Mutating a minibinder against a Microgenomates alpha/beta hydrolase

The binder covers a patch of helices and neighbouring loops on an alpha/beta hydrolase from the Microgenomates group, where charged side chains mingle with glycines and nonpolar residues. All structures and outcomes here come from computed models of the complex, not from measurement.

Target sequence: MKQVFIIHGWGGSSEKDWIPWAKRVLVQKGFEVHIPTMPDTDNPVIDKWVGHLAKEIGEIDKDTVLIGHSIGCQTILRYLEGFSTGSRIGKVILIAPWVSLKNLTSEEEPIARPWEETQINFDSLKSKAGSYVAVFSDDDPVVPYEENIKVFKEKLGAQIISKHKMGHFSQDEGITEIPFLLDLIGTSYQ

Starting binder: MLEEKFERKVRKIINGYGIMLGYAYNQLERSIEQFVSNPNLSPEERREKIKKIRRQASRIIELIEEFREEIEEAIEEYEEELEEQ

The binder's first helix supplies most of the starting contacts, lying across target residues that include Ala54, Lys55, Arg78 and Gly82. Each candidate is made from, and compared with, the parent, meaning the best design so far. Mutations are always in the binder.

1. Problem: What does Y17W do in the first helix? Solution: The modelled interface deteriorates. Binder Tyr17 rests against target Lys55 and hydrogen-bonds to it, whereas tryptophan keeps no lasting contact. The larger ring, lacking a hydroxyl, probably cannot engage the lysine in the same way.

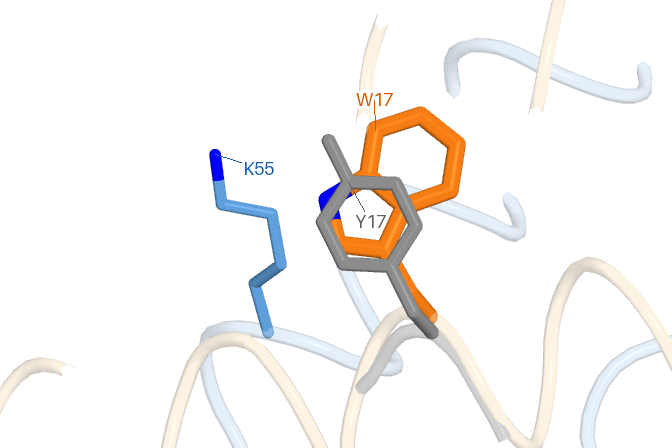
Y17W near target Lys55, with the old side chain gray, the new one orange and target residues blue. Only one of the repeated predictions is pictured each time, with dashes for its possible hydrogen bonds; the discussion ignores those that don't recur across predictions.

2. Problem: How does Y23W fare in the first helix? Solution: It is predicted to be severely damaging. Binder Tyr23 nestles against target Ile46, Arg78 and Glu81 and hydrogen-bonds to Arg78. With tryptophan, the binder cannot be placed reliably, suggesting that an aromatic ring alone is insufficient.

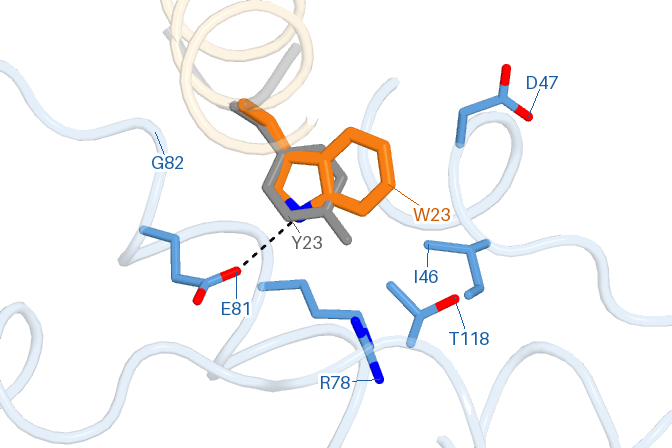
Y23W with target Ile46, Arg78 and Glu81.

3. Problem: What about Y23Q? Solution: This candidate is a far poorer predicted binder, again with an uncertain placement. Glutamine can form hydrogen bonds, but presumably cannot replace the broad ring against target Ile46, Arg78 and Glu81.

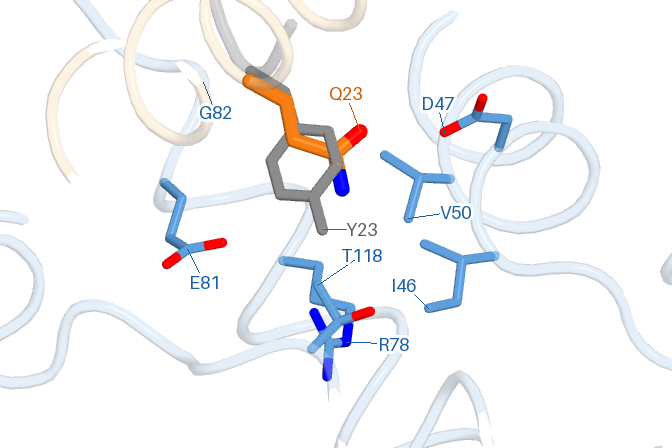
Y23Q with target Ile46, Val50, Arg78 and Glu81.

4. Problem: What follows from G16A in the first helix? Solution: The modelled interface improves, and this becomes the parent. Binder Gly16 only grazes target Ala54, while alanine sits against Ala54 and Lys55. Binder Asn15 also gains contact with target Glu59. The methyl group probably fills a small gap and may steady the helix.

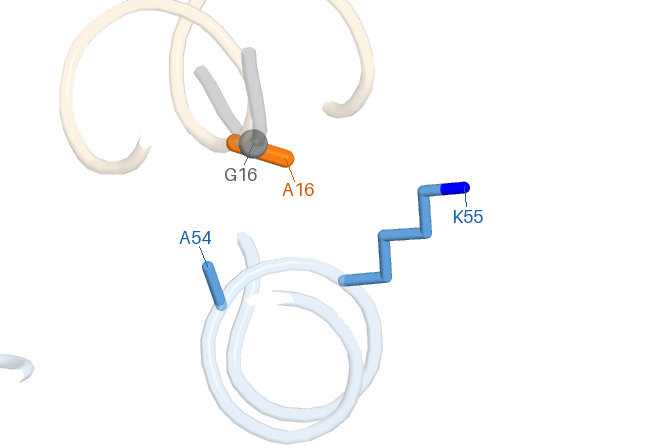
G16A beside target Ala54 and Lys55.

5. Problem: How does I32V affect the first helix's fit? Solution: It is predicted to be tolerated, and the parent stays. Neither side chain maintains contact with the target, which likely explains the indifference.

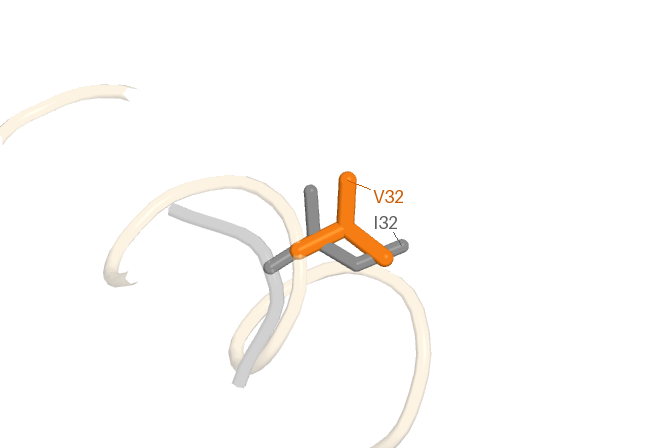
I32V, with no target residue close enough to show.

6. Problem: What do N15Y and G18Y do together in the first helix? Solution: The pair is predicted to diminish binding. Binder Tyr15 touches target Gly58 and Glu59, as asparagine does, and Tyr18 reaches target Ser84, where glycine only skims Gly82. However, binder Arg11 loses target Glu59, while binder Tyr17's hydrogen bond and Met20's contact with target Lys55 disappear. The added bulk may shift the helix, though neither mutation can be blamed individually.

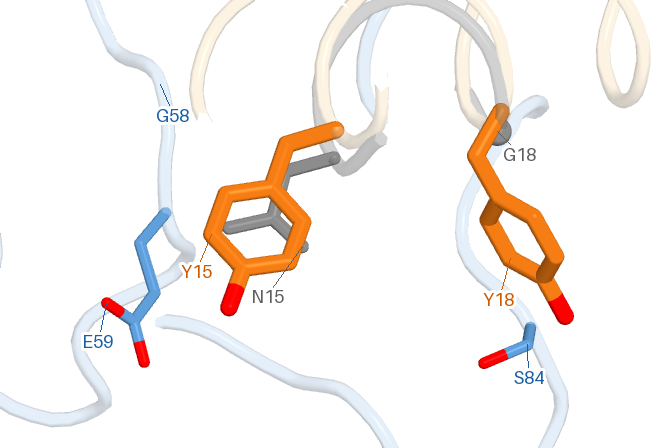
N15Y and G18Y with target Gly58, Glu59 and Ser84.

7. Problem: How does Y23D compare with the parent? Solution: It is expected to be a much weaker binder, and no dependable binding position emerges. Aspartate might seem to suit target Arg78, but it removes the ring and brings negative charge near target Glu81. All the replacements so far suggest a need for tyrosine's particular shape and chemistry.

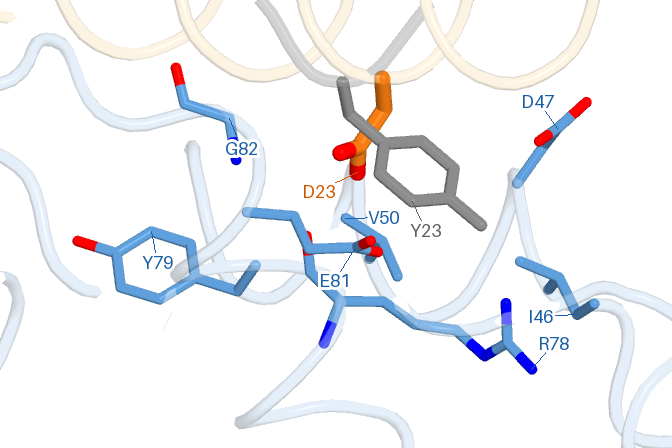
Y23D with target Ile46, Asp47, Arg78 and Glu81.

8. Problem: What does R59Y do in the second helix? Solution: It is predicted to boost binding and is carried forward. Binder Arg59, salt-bridged to target Asp47 in the starting design, hardly meets it in the parent, whereas tyrosine lies against it. Binder Ile19 gains target Ile60, although the salt bridge from binder Glu70 to target Lys55 goes. Closer packing apparently outweighs that loss.

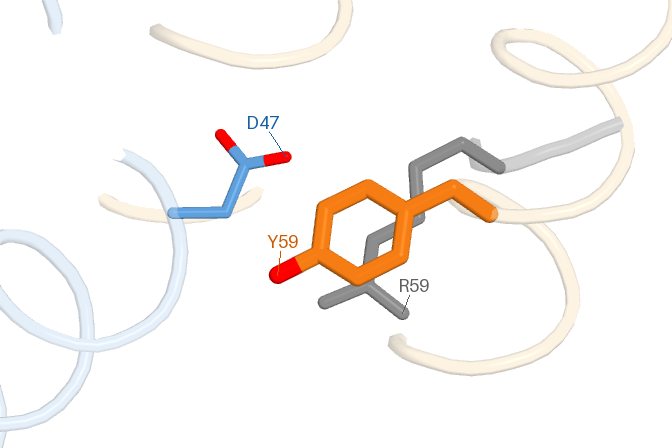
R59Y beside target Asp47.

9. Problem: What is the effect of M20T in the first helix? Solution: The candidate is a poorer predicted binder. Binder Met20 stretches over target Gly51 and Lys55, while threonine merely brushes Gly51 and Ala54. Its short, branched side chain probably leaves this surface uncovered, and the return of binder Glu70's salt bridge to target Lys55 does not compensate.

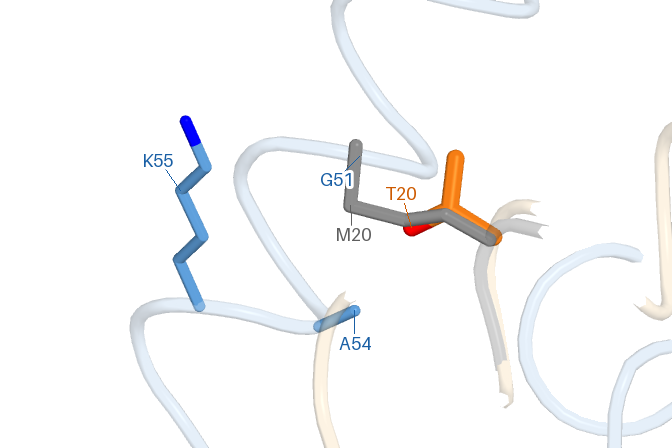
M20T with target Gly51, Ala54 and Lys55.

10. Problem: How do N15A and G22N fare together in the first helix? Solution: They are predicted to be advantageous, and both enter the parent. Binder Ala15 retains the contact with target Glu59. Where glycine scarcely reaches target Gly82, binder Asn22 rests on it and hydrogen-bonds to its backbone. That bond is a plausible contributor, but the paired mutations leave the credit unresolved.

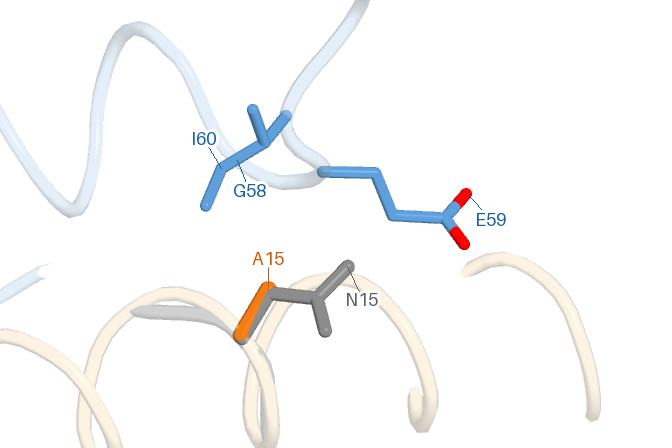
N15A with target Gly58, Glu59 and Ile60.

11. Problem: What comes of A16S with Q27L in the first helix? Solution: The modelled interface is about as good as before, so neither is kept. Binder Ser16 still touches target Lys55 and trades alanine's packing against Ala54 for a hydrogen bond to its backbone. Binder Leu27 stays peripheral, grazing target Asp47 and Thr118 instead of Glu81 and Thr118, and binder Tyr23 gains target Val50. Serine seems small enough to fit, though opposing effects could be cancelling.

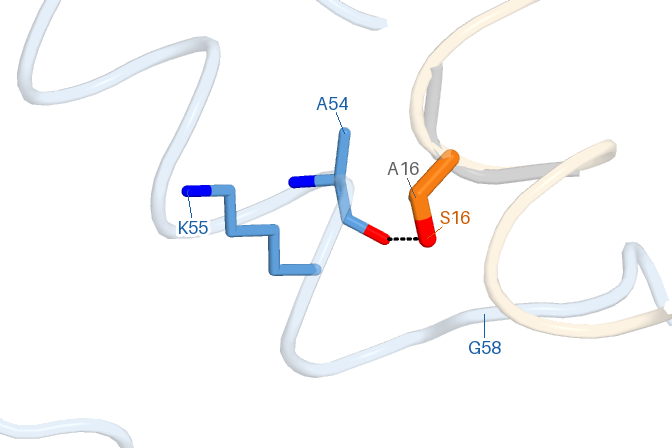
A16S with target Ala54, Lys55 and Gly58.

12. Problem: What does N22M do? Solution: The modelled interface deteriorates. Methionine still touches target Gly82 but loses asparagine's hydrogen bond to its backbone. This suggests that the polar amide offers something nonpolar contact does not.

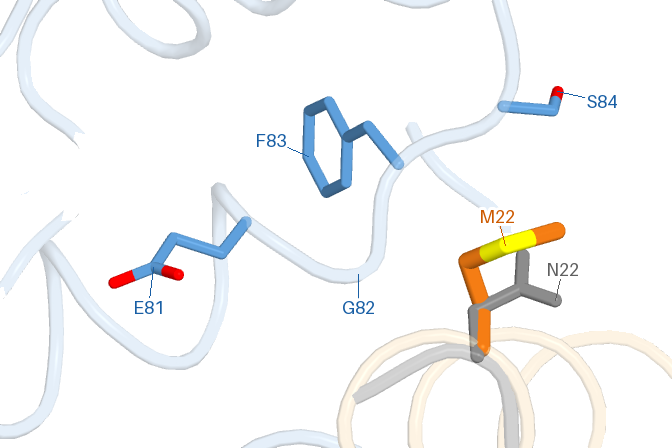
N22M with target Glu81, Gly82, Phe83 and Ser84.

13. Problem: How does E33S in the first helix fare? Solution: Predicted binding is essentially unchanged, and the parent stands. Neither glutamate nor serine holds any contact with the target, so this charge appears dispensable.

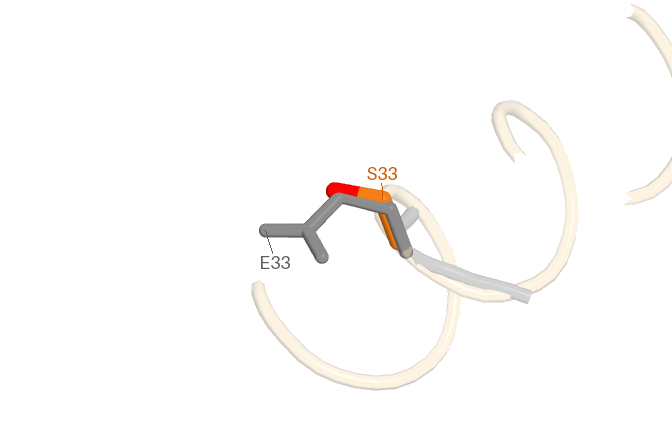
E33S, with no target residue within drawing range.

14. Problem: What happens when M20Q is combined with N22L? Solution: The pair is predicted to diminish binding sharply. Binder Gln20 keeps target Gly51 but gives up methionine's contacts with Ala54 and Lys55. Binder Leu22 touches target Gly82 without the backbone hydrogen bond. Both losses echo earlier single mutations, but their shares cannot be separated.

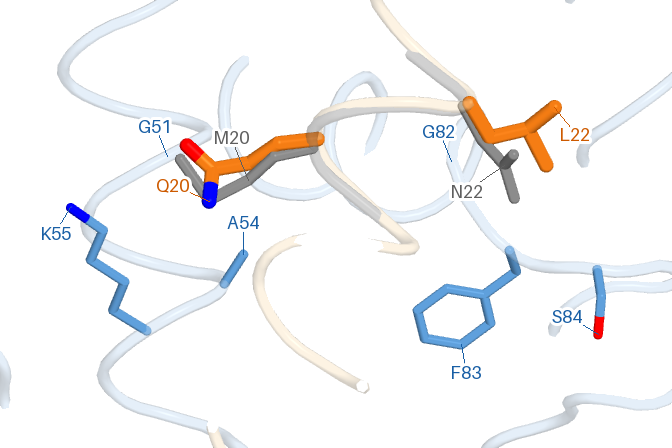
M20Q and N22L with target Gly51, Ala54, Lys55 and Gly82.

15. Problem: What does I61V do in the second helix? Solution: It is predicted to be neutral and is not adopted. Neither residue engages the target persistently, so trimming a methyl group probably leaves the binding face alone.

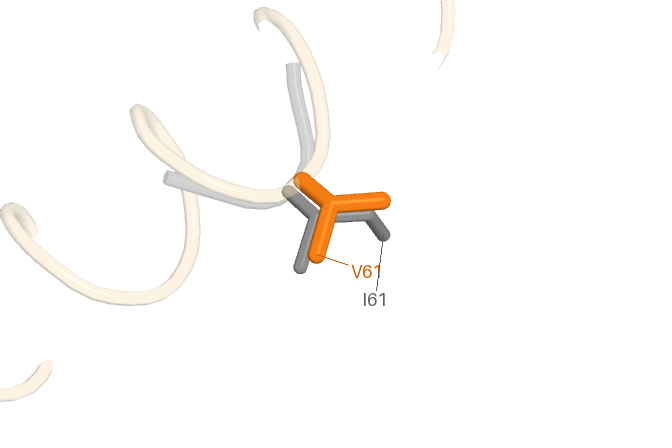
I61V, with no target residue near enough to appear.

16. Problem: How does A16W compare with the parent? Solution: It is expected to be a far weaker binder. Tryptophan keeps alanine's contacts with target Ala54 and Lys55 and adds Gly51, including a backbone hydrogen bond. Binder Met20 also reaches target Val50, and binder Gln27 hydrogen-bonds to target Glu81. Yet binder Tyr17 loses target Lys55 entirely, and binder Ile19 loses target Ala54. The large ring likely pushes its neighbours out of place.

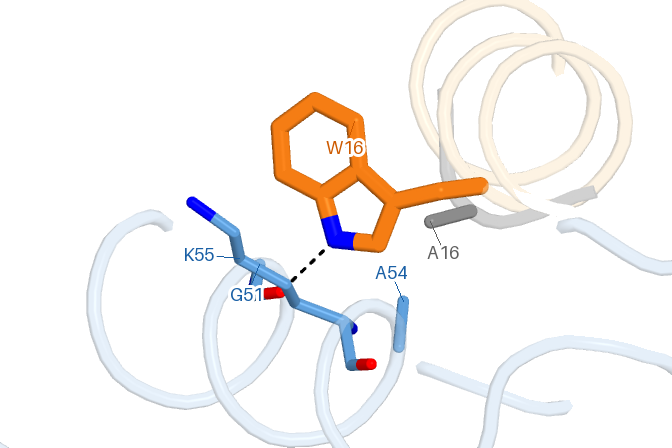
A16W with target Gly51, Ala54 and Lys55.

17. Problem: What is the effect of R11K in the first helix? Solution: It is predicted to be tolerated, with no clear gain, so arginine stays. Both long, positively charged side chains lie against target Glu59 and seem interchangeable here.

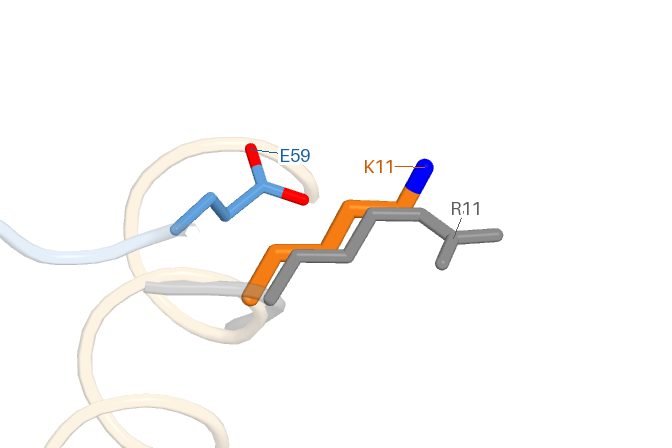
R11K beside target Glu59.

The best design overall is candidate 10, carrying N15A, G16A, G22N and R59Y. It is a far better predicted binder than the starting design, and its interface is modelled with confidence.

Final binder: MLEEKFERKVRKIIAAYGIMLNYAYNQLERSIEQFVSNPNLSPEERREKIKKIRRQASYIIELIEEFREEIEEAIEEYEEELEEQ

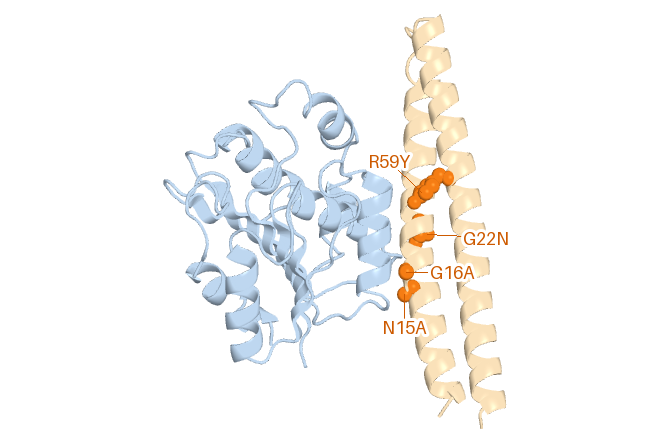
The final complex, with the target pale blue, the binder pale orange and side chains that differ from the start shown as orange spheres.

For this target, the predictions favor tyrosine at binder position 23, against target Ile46, Arg78 and Glu81, and at 17, hydrogen-bonded to target Lys55. Around target Ala54, they favor a small residue at binder position 16 and a long, nonpolar methionine at 20. Binder Asn22 suits the backbone of target Gly82, and binder Tyr59 suits target Asp47. Near target Glu59, binder position 11 accepts arginine or lysine, and 15 accommodates alanine.

Binder Ile19 covers target Ala54, Ile60, Tyr79, Gly82 and Phe83, while binder Asn26 and Arg30 hydrogen-bond to the backbones of target Glu81 and Gln119, respectively. These belong to the modelled interface, but no alternatives are tested.

In the binder, the predictions argue against tryptophan at 16 or 17, paired tyrosines at 15 and 18, threonine at 20, methionine at 22 and replacing Tyr23. The mutations at 32, 33 and 61, off the interface, make little predicted difference. Added contacts appear most useful when they leave the central packing intact.